MreD is a membrane protein that helps rod-shaped bacteria maintain their shape. The target here comes from Acetobacteraceae, and its sequence may cover only part of the protein.

Target sequence: MNTSAGAGGLGVAALRRYVLTVAAGNLAWEVLQLPLYHIWYHAGLLRLAFIALAGTSGDIPIAIVSLVCAFSLFGRERAAPPISPAVAWTTIAIGLVYTIGSEMVHLRLGTWHYAALMPRLPLLGVGLGPTLQWVAIPPLALRAAGGRFLPRHRSGTG

The site is a long, mostly helical surface, largely hydrophobic but dotted with polar and charged groups. A 66-residue minibinder lays two helices against it.

Starting binder: MIILYQFPSNIKIVFAVEKLLESYDNDDDDDDDDEEKREEARDVLDFLISVIIKQDKFMIKLFKSN

Predicted complex (target, then binder):
């Protein structure tokens, strides 16, 4: 059995799985959520394709930076697996906060507008599309990399 | 036609990020080597942040076109 160096890093294979899952999941999500934006109803297919690709290409480095920041905060502990629950939840939180902030800025600036179909968070007005994207896809990517979200339980008897 | 998210380019970034993450738990052999690794790590992070900003600007352009 190969032992990953839990103290020495995440491992190239695990990080590759993380990035590939982010890329594939976010591309699918960016494409599927397009009808929730007003642009879907008046832009040509090529422009819509570039919007989905540009969004995905931005999602990848955001996900990587989020993971790196989480490791800088919690990764000095020698944990197995390499992505501890603290790292996993922090990665998700950073990406989600950034995305919500980015959506609020772009809505305020008028960069884009949601279609009527877009459900929105109460109070913030941020669309549920990008919100659920950053609730759903990073956990899948972290799982693909071997991450855990719950601390290990001890057996009770004994 | 060029696809913005080509995997080979992203894989090189992944390898650079992995080296960055490895530096958090590696034993120190020499302080100069560690500082050089930290500078490389900062360069990778600066590059990723610049990509995030560039893609956000490109996204603005795509939505404001026409």
């Amino acid at each position: 059995m190969n032992t990953s160096a839990g103290a020495g890093g995440l491992g190239v294979a695990a990080l590759r799985r993380y990035v590939l899952t982010v890329a594939a999941g976010n591309l699918a999500w960016e494409v599927l959520q397009l009808p929730l934006y007003h642009i879907w109803y008046h832009a040509g297919l090529l422009r819509l394709a570039f919007i989905a690709l540009a969004g995905t290409s931005g999602d990848i480095p955001i996900a990587i930076v989020s993971l790196v920041c989480a490791f800088s905060l919690f990764g000095r502990e020698r944990a197995a697996p390499p992505i501890s629950p603290a790292v996993a939840w922090t990665t998700i939180a950073i990406g989600l906060v950034y995305t919500i902030g980015s959506e609020m800025v772009h809505l305020r600036l008028g960069t884009w507008h949601y279609a009527a179909l877009m459900p929105r968070l109460p109070l913030l007005g941020v669309g549920l599309g990008p919100t659920l994207q950053w609730v759903a896809i990073p956990p899948l990517a972290l799982r693909a990399a071997g991450g855990r979200f719950l601390p290990r339980h001890r057996s009770g008897t004994g | 036609m060029i696809i913005l998210y080509q995997f080979p380019s992203n894989i090189k970034i992944v390898f650079a990020v992995e080296k960055l993450l490895e530096s958090y738990d590696n034993d120190d052999d020499d302080d100069d080597d560690d500082e050089e690794k930290r500078e490389e790590a900062r360069d990778v992070l600066d590059f990723l942040i610049s990509v995030i900003i560039k893609q956000d600007k490109f996204m603005i352009k795509l939505f404001k076109s026409n």

The binder's first helix meets the target around Leu15 and Arg16, while its second runs from target Val68 past Pro61 to Arg47 and Trp112. Every swap is in the binder. All structures and outcomes here are computed predictions, with no laboratory measurement behind them.

## Candidate 1: positions 15, 21, 24, 45

This candidate has tryptophan in place of Phe15, lysine in place of Leu21, methionine in place of Tyr24 and isoleucine in place of Leu45. Phe15 rests on target Arg16, Leu21 on target Leu10 and Phe71, and Leu45 on target Val68; Tyr24 makes only glancing contact.

The set is predicted to be tolerated, and the starting design stays. The pose shifts, and of the new residues only Ile45 holds steady contact, suggesting that the lost contacts contribute little at this stage.

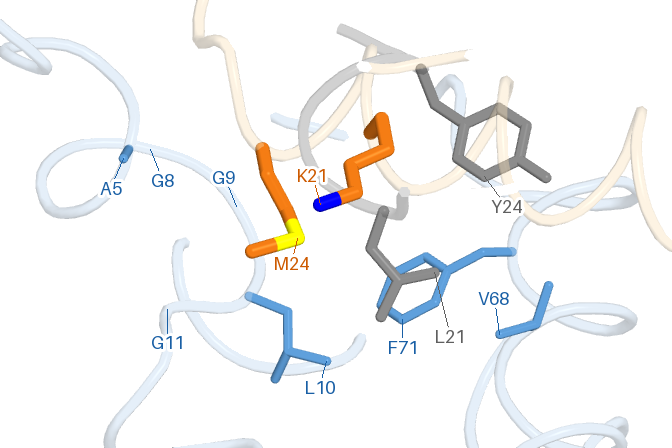
Lysine in place of Leu21 and methionine in place of Tyr24 near target Leu10 and Phe71, with old side chains gray, new ones orange and target residues blue. Only one of the repeated predictions is pictured each time, with dashes for its possible hydrogen bonds; only those that persist from model to model count as bonds in the text.

## Candidate 2: positions 4, 27, 55, 62

Arginine goes in place of both Leu4 and Gln55, glutamate in place of Asp27 and alanine in place of Leu62. Gln55 lies on target Ser57 and Gly58, and Leu62 on target Phe50 and Ile51; the others are peripheral.

Binding is about as likely, by the model, so nothing is kept. Arg55 forms a salt bridge with target Asp59, while Ala62 loses target Phe50 but retains a backbone hydrogen bond to target Arg47. Gain and loss may cancel.

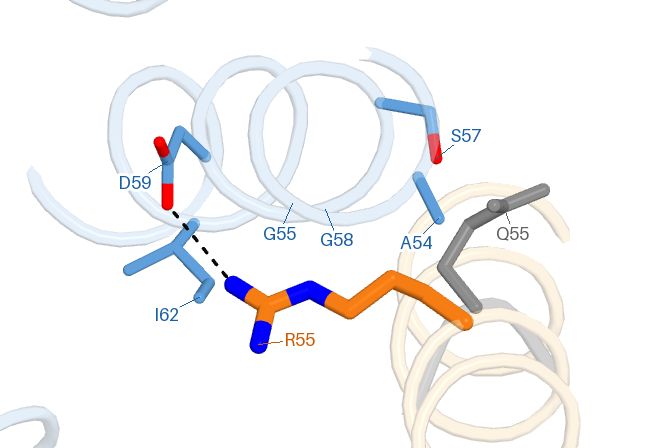
Arginine in place of Gln55, with target Ala54, Gly58 and Asp59.

## Candidate 3: positions 48, 60, 65

Alanine stands in place of both Leu48 and Ser65, and valine in place of Ile60. Leu48 presses on target Ile64 and Val65, Ile60 meets target His106 and Thr111, and Ser65's backbone bonds to target Arg47.

This candidate is far more likely to bind, by the model, and becomes the best design so far. Ala48 only grazes the target, Val60 keeps target Thr111, and Ala65 preserves the backbone bond. Binder Asn10 gains hydrogen bonds to target Ser57. Less bulk at 48 may let the helices settle better, though no swap is tested alone.

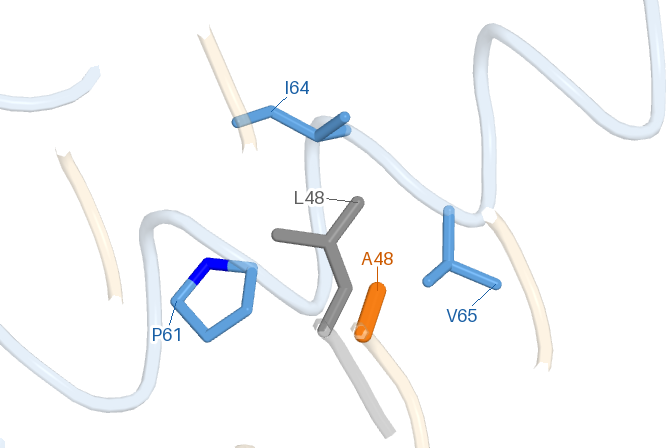
Alanine in place of Leu48, with target Pro61, Ile64 and Val65.

## Candidate 4: positions 3, 31, 49

Valine appears in place of both Ile3 and Ile49, and asparagine in place of Asp31. Only Ile3 has a firm contact, with target Phe50.

The swaps are computed to be neutral and are not carried forward. The shorter Val3 scarcely reaches target Phe50, so that contact alone seems dispensable.

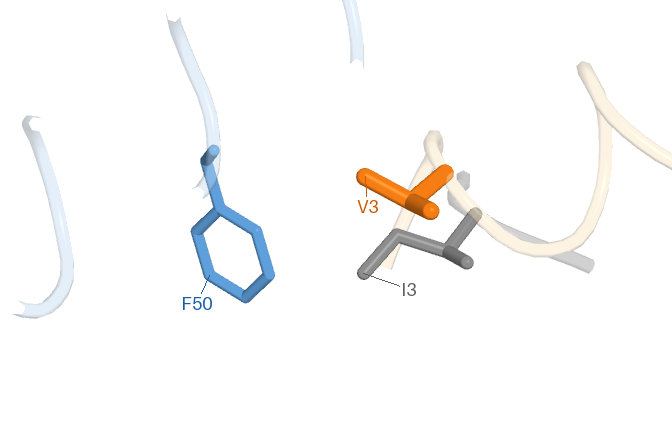
Valine in place of Ile3, beside target Phe50.

## Candidate 5: positions 24, 51, 63, 66

The swaps are histidine in place of Tyr24, tyrosine in place of Val51, leucine in place of Phe63 and glutamine in place of Asn66. Tyr24 touches target Phe71, and Phe63 nestles among target Ile39, Ile51, Thr111 and Trp112. The other two skim the surface.

The combination is predicted to be damaging and is dropped. Tyr51 hydrogen-bonds to target Ser57, but His24 disengages. Leu63 keeps the same neighbors, perhaps filling their pocket less well than an aromatic ring.

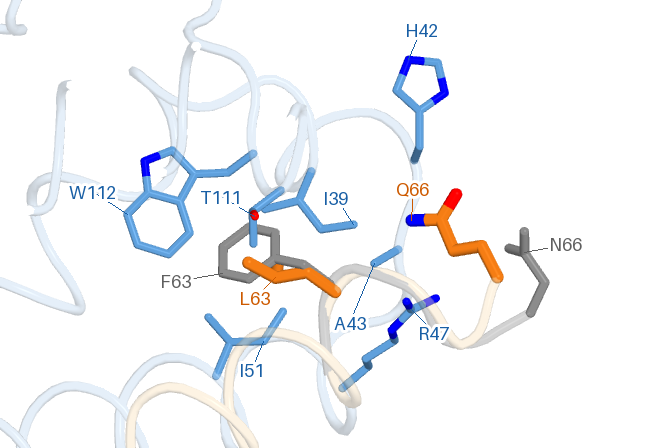
Leucine in place of Phe63 and glutamine in place of Asn66, with target Ile39, Arg47 and Trp112.

## Candidate 6: positions 18, 31, 62, 63

Here isoleucine is in place of Glu18, arginine of Asp31, methionine of Leu62 and valine of Phe63. Glu18 forms a salt bridge with target Arg16, Leu62 and Phe63 share target Ile51, and Asp31 has no steady partner.

Binding is far less likely, by the model. Ile18 cannot pair with a charge, Met62 loses target Ile51, and Val63 loses target Ile39 and Thr111. Losses at both ends of the interface probably add up.

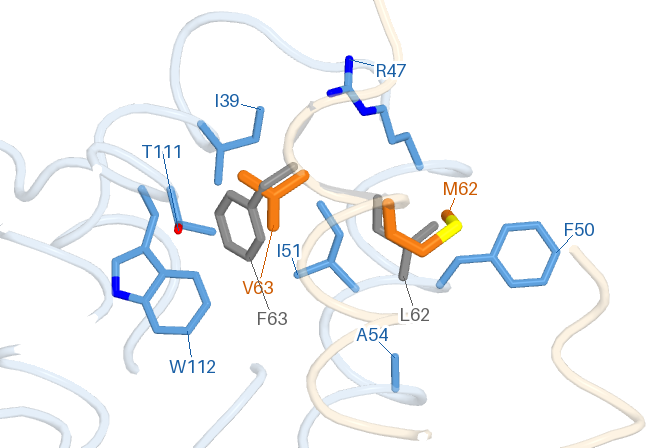
Valine in place of Phe63 and methionine in place of Leu62, with target Phe50, Ile51 and Trp112.

## Candidate 7: positions 48, 52, 55, 60

The second helix takes valine in place of Ala48, leucine of Ile52, threonine of Gln55 and glutamate of Val60. Ala48 brushes target Val65, Ile52 covers target Pro61, Ile62 and Val65, Gln55 hydrogen-bonds to target Ser57 and Gly58, and Val60 touches target Thr111.

The result is computed to be strongly unfavorable. Val48 now presses on target Val65, Leu52 shifts toward target Gly58, and Thr55 loses the hydrogen bonds. Altered packing or the new charge at 60 could be responsible.

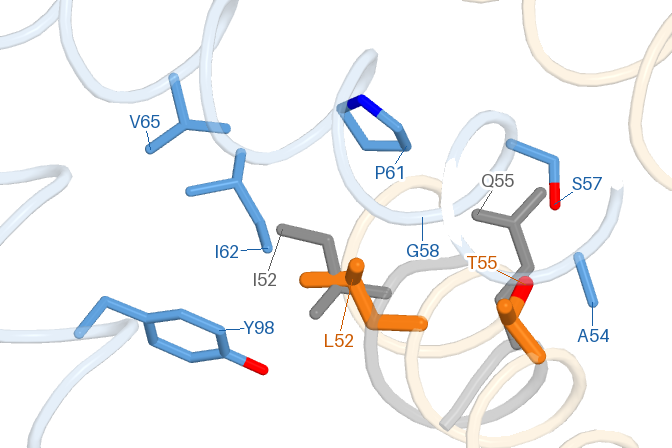
Leucine in place of Ile52 and threonine in place of Gln55, with target Ser57, Pro61 and Ile62.

## Candidate 8: positions 3, 21, 55, 59

Leucine comes in place of Ile3, phenylalanine of Leu21, alanine of Gln55 and glutamine of Met59. Ile3 meets target Phe50, Leu21 lies near target Leu10 and Leu15, Gln55 bonds to target Ser57 and Gly58, and Met59 rests on target Ile51 and Ala54.

Predicted to be advantageous, all four are carried forward. Leu3 adds target Leu53 and Ala54, Phe21 reaches target Gly9 and Phe71, and Gln59 hydrogen-bonds to the backbone of target Ile51. These gains apparently outweigh the bonds given up at 55.

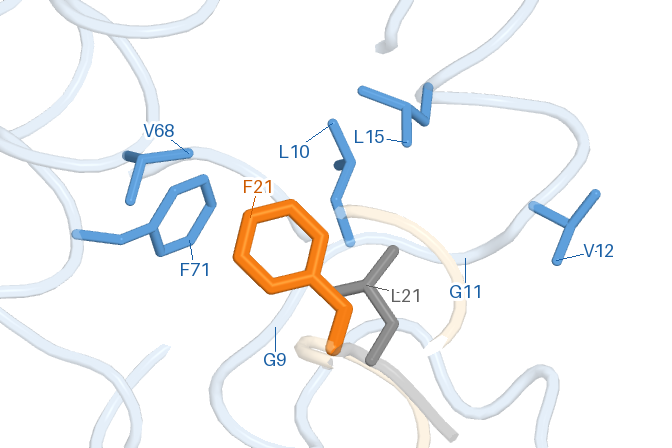
Phenylalanine in place of Leu21, with target Gly9, Leu10 and Phe71.

## Candidate 9: positions 45, 51, 64

This one puts lysine in place of Leu45, leucine in place of Val51 and glutamate in place of Lys64. Leu45 sits against target Val65, Val68 and Cys69, Val51 against target Pro61, and Lys64 at the fringe.

By the model, it is much less likely to bind. The binder adopts a different pose, with Lys45 and Glu64 disengaged and Leu51 on target Val19 and Ile64. The cost of burying a charge at 45 is a plausible cause.

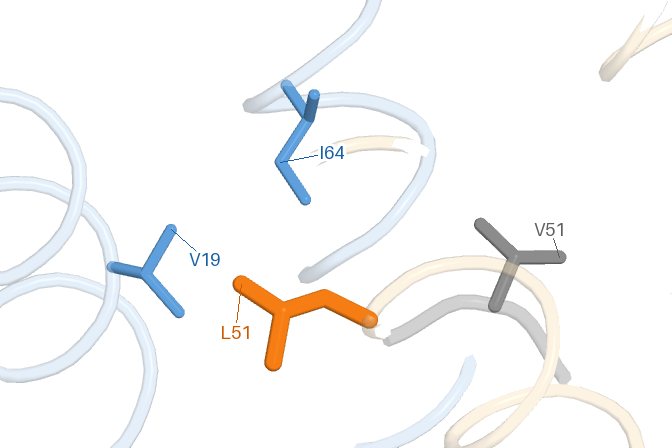
Leucine in place of Val51 near target Val19 and Ile64, with the old binder overlaid on the new pose.

## Candidate 10: positions 3, 34, 51, 62

Phenylalanine is in place of Leu3, glycine of Asp34, and isoleucine of both Val51 and Leu62. Leu3 and Leu62 both touch target Phe50, Val51 meets target Pro61, and Asp34 grazes target Arg76.

The changes are predicted to be tolerated, leaving the best design so far unchanged. Phe3 loses target Ala54, but both isoleucines keep the earlier contacts, suggesting some freedom among similar hydrophobic side chains.

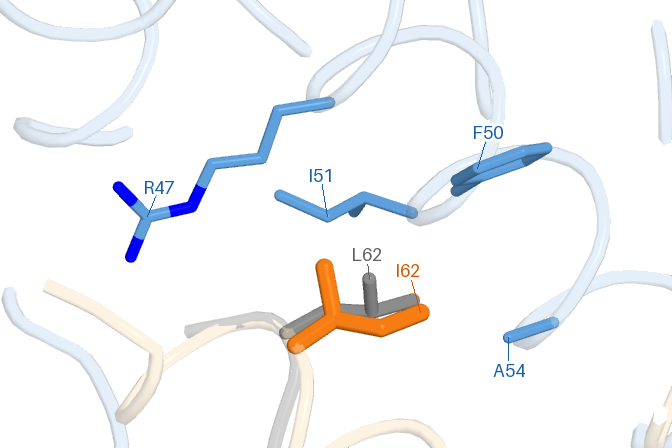
Isoleucine in place of Leu62, with target Arg47, Phe50 and Ile51.

## Candidate 11: positions 25, 48, 56

Asparagine goes in place of Asp25, leucine in place of Ala48 and glycine in place of Asp56. Asp25 touches target Ala7, Ala48 skims target Pro61 and Val65, and Asp56 hydrogen-bonds to target His106.

The trio is computed to be highly unfavorable. Leu48 packs more extensively, yet Gly56 loses its bond and binder Gln6 loses one to target Ser57. Bulk at 48 may disturb distant contacts, and glycine may loosen the helix.

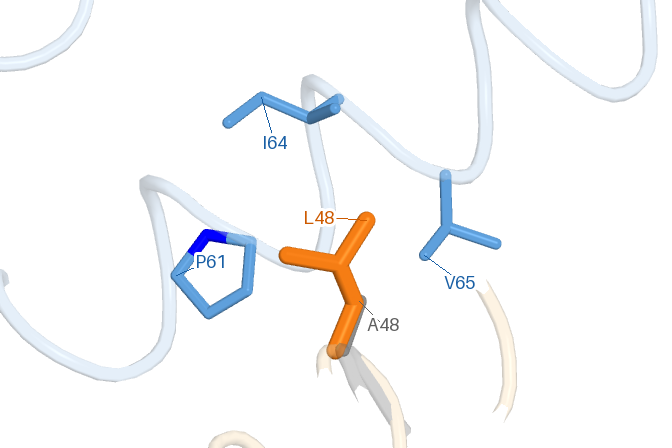
Leucine in place of Ala48, with target Pro61, Ile64 and Val65.

## Candidate 12: positions 6, 7, 45, 60

The binder receives asparagine in place of Gln6, tyrosine of Phe7, aspartate of Leu45 and isoleucine of Val60. Gln6 bonds to target Ser57, which Phe7 brushes; Leu45 covers the patch around target Val68, and Val60 meets target Thr111.

This is predicted to be severely damaging. No reliable placement emerges, so new contacts cannot be read, but a charge facing the hydrophobic patch is again suspect.

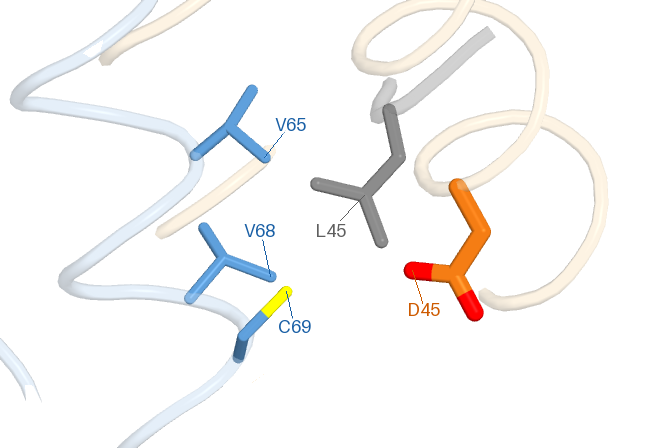
Aspartate in place of Leu45, with target Val65, Val68 and Cys69.

## Candidate 13: positions 24, 59, 64, 65

Isoleucine stands in place of Tyr24, proline of Gln59, glutamine of Lys64 and serine of Ala65. Gln59 bonds to target Ile51 and Ala65 to target Arg47, while the others touch lightly.

Binding becomes far less likely, by the model, and the pose is uncertain. Proline lacks a backbone amide hydrogen and probably disrupts the second helix.

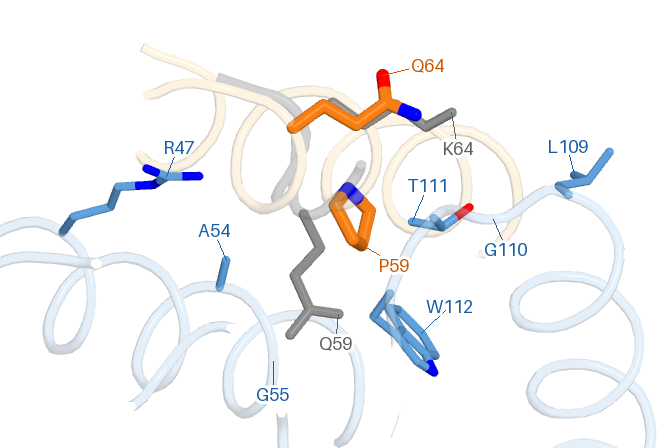
Proline in place of Gln59 and glutamine in place of Lys64, with target Ala54, Gly55 and Thr111.

## Candidate 14: positions 17, 22, 25, 34

The swaps are threonine in place of Val17, aspartate of Glu22, asparagine of Asp25 and glutamine of Asp34. Val17 touches target Leu15 and Val68, and Asp25 target Ala7; the others have little or no contact.

The set is computed to be favorable and gives the new best design so far. Asn25 hydrogen-bonds to the backbone of target Gly9, Thr17 meets target Leu15 and Ile64, and binder Lys37 no longer crowds the like-charged target Arg76. The new bond may help, though Asn25 did not form it in candidate 11.

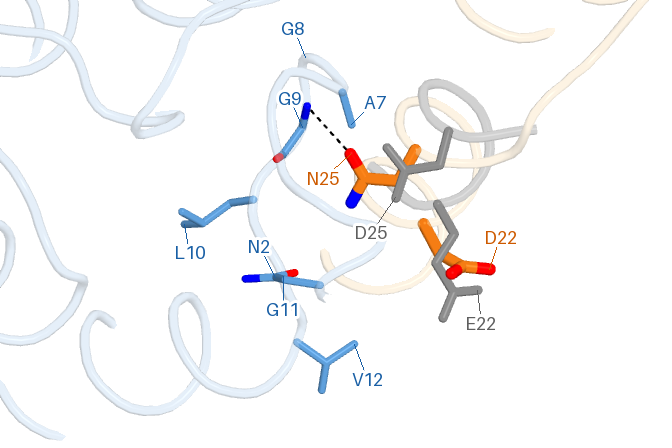
Asparagine in place of Asp25 and aspartate in place of Glu22, with target Ala7, Gly8 and Gly9.

## Candidate 15: positions 48, 62, 63

Methionine comes in place of Ala48, tryptophan in place of Leu62 and leucine in place of Phe63. Ala48 skims target Val65, while Leu62 and Phe63 lie against target Ile51 and bond through their backbones to target Arg47.

These swaps are predicted to be very damaging. Met48 presses on target Ile64 and Val65, Trp62 retains only target Phe50, and Leu63 only target Thr111. Added bulk may pry this end of the helix away.

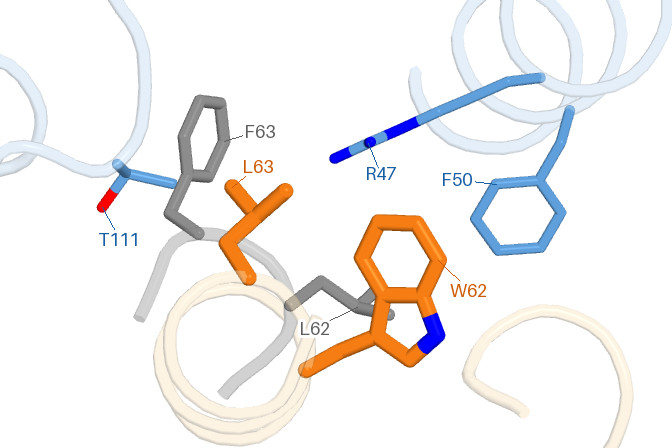
Leucine in place of Phe63 and tryptophan in place of Leu62 near target Arg47, Phe50 and Thr111, with the old binder overlaid on the new pose.

## Candidate 16: positions 18, 21, 49, 64

Aspartate is in place of Glu18, threonine of Phe21, valine of Ile49 and arginine of Lys64. Glu18 pairs with target Arg16, and Phe21's neighbors include target Leu10, Leu67 and Phe71. Ile49 grazes target Val65, and Lys64 rests on target Thr111.

The candidate is far less likely to bind, by the model, and cannot be placed with confidence. Shorter side chains at 18 and 21 may fail to reach their partners.

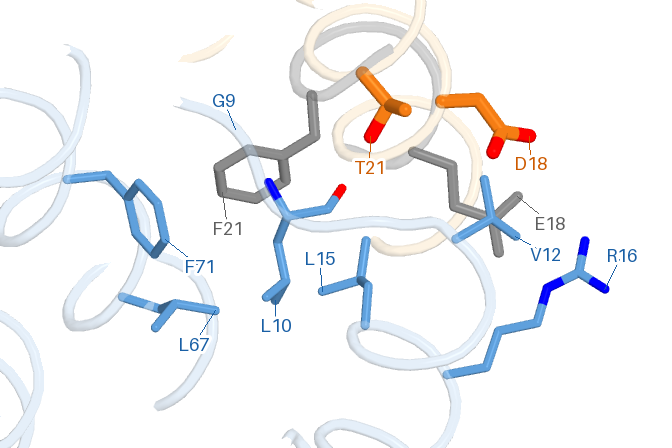
Threonine in place of Phe21 and aspartate in place of Glu18, overlaid on the earlier pose near target Leu15, Arg16 and Phe71.

## Candidate 17: positions 3, 10, 18, 45

This candidate has asparagine in place of Leu3, aspartate of Asn10, glutamine of Glu18 and alanine of Leu45. The leucines cover patches around target Phe50 and Val68, Asn10 bonds to the backbone of target Ser57, and Glu18 pairs with target Arg16.

The outcome is computed to be very unfavorable, with no trustworthy pose. Removing hydrophobic surface and a salt bridge together is a likely explanation.

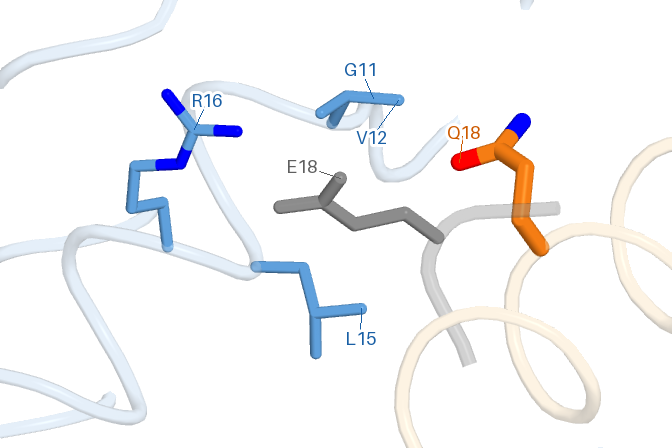
Glutamine in place of Glu18, with target Val12, Leu15 and Arg16.

## Candidate 18: positions 18, 52, 60, 62

Tyrosine goes in place of Glu18, leucine of Ile52, threonine of Val60 and tryptophan of Leu62. Glu18 pairs with target Arg16, Ile52 covers target Pro61, Ile62 and Tyr98, Val60 meets target Thr111, and Leu62 target Phe50 and Ile51.

Together they are predicted to be highly damaging. Tyr18 makes no salt bridge, Leu52 loses target Tyr98, and Trp62 keeps only target Phe50. As in candidate 15, binder Gln59 loses its hydrogen bond, suggesting that tryptophan is too large at 62.

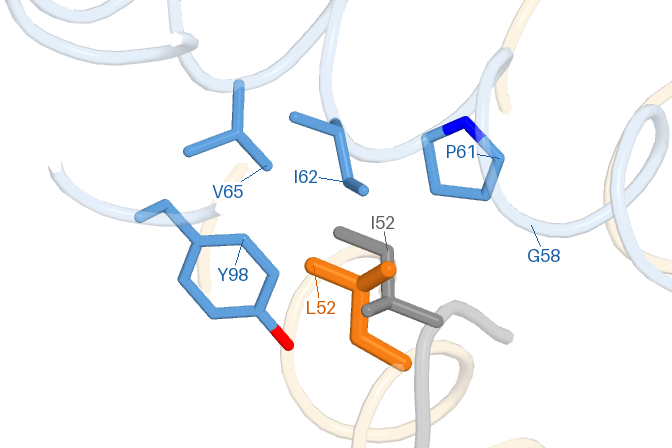
Leucine in place of Ile52, with target Pro61, Ile62 and Tyr98.

## Candidate 19: positions 20, 45, 63, 64

Asparagine appears in place of both Leu20 and Phe63, lysine in place of Leu45 and leucine in place of Lys64. Leu20 and Leu45 share target Val68, while Phe63 and Lys64 share target Thr111.

Binding is much less likely, by the model, and the arrangement is unresolved. Polar groups at three hydrophobic contacts probably cost too much to bury.

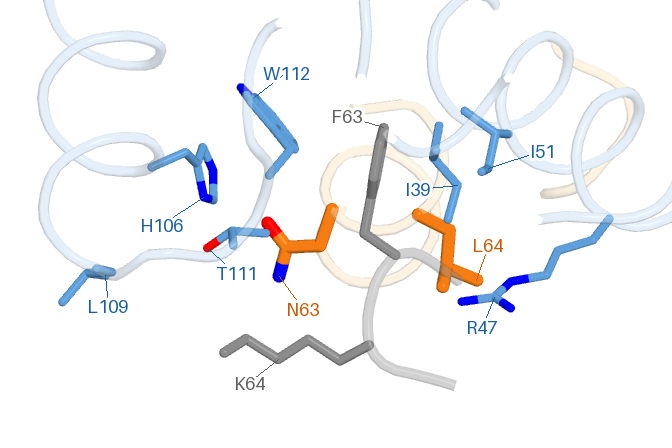
Asparagine in place of Phe63 and leucine in place of Lys64, overlaid on the earlier pose near target Ile51, Thr111 and Trp112.

## What the predictions favor

The best design overall is candidate 14, which also carries the swaps of candidates 3 and 8. It has a confidently predicted interface and is far more likely to bind than the starting design, by the model.

Final binder: MILLYQFPSNIKIVFATEKLFDSYNNDDDDDDDQEEKREEARDVLDFAISVIIKADKFQVKLFKAN

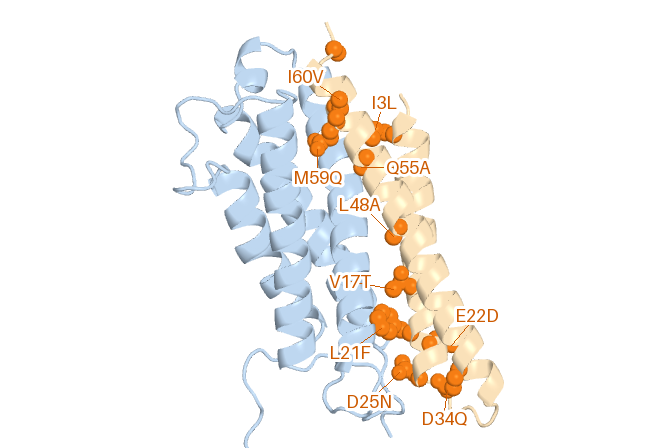
The final complex, with the target pale blue, the binder pale orange and side chains that differ from the start as orange spheres.

Because swaps come in groups, preferences at single positions are inferences. The predictions favor hydrophobic anchors along the binder: phenylalanine at 21 beside target Phe71, leucine or isoleucine at 45 on target Val68, isoleucine at 52 over target Pro61, and phenylalanine at 63 against target Trp112. Between these they favor modest size, with alanine at 48, valine at 60 and nothing bulkier than leucine or isoleucine at 62.

Polar binder residues are favored where they have a partner: Glu18 with target Arg16, Gln6 and Asn10 with target Ser57, Asp56 with target His106, and Asn25 and Gln59 with the target backbone. Positions 31, 34 and 55 appear more forgiving.

The predictions argue against a charge at 45, losing glutamate at 18 or the ring at 63, enlarging 48, tryptophan at 62, and proline within the second helix.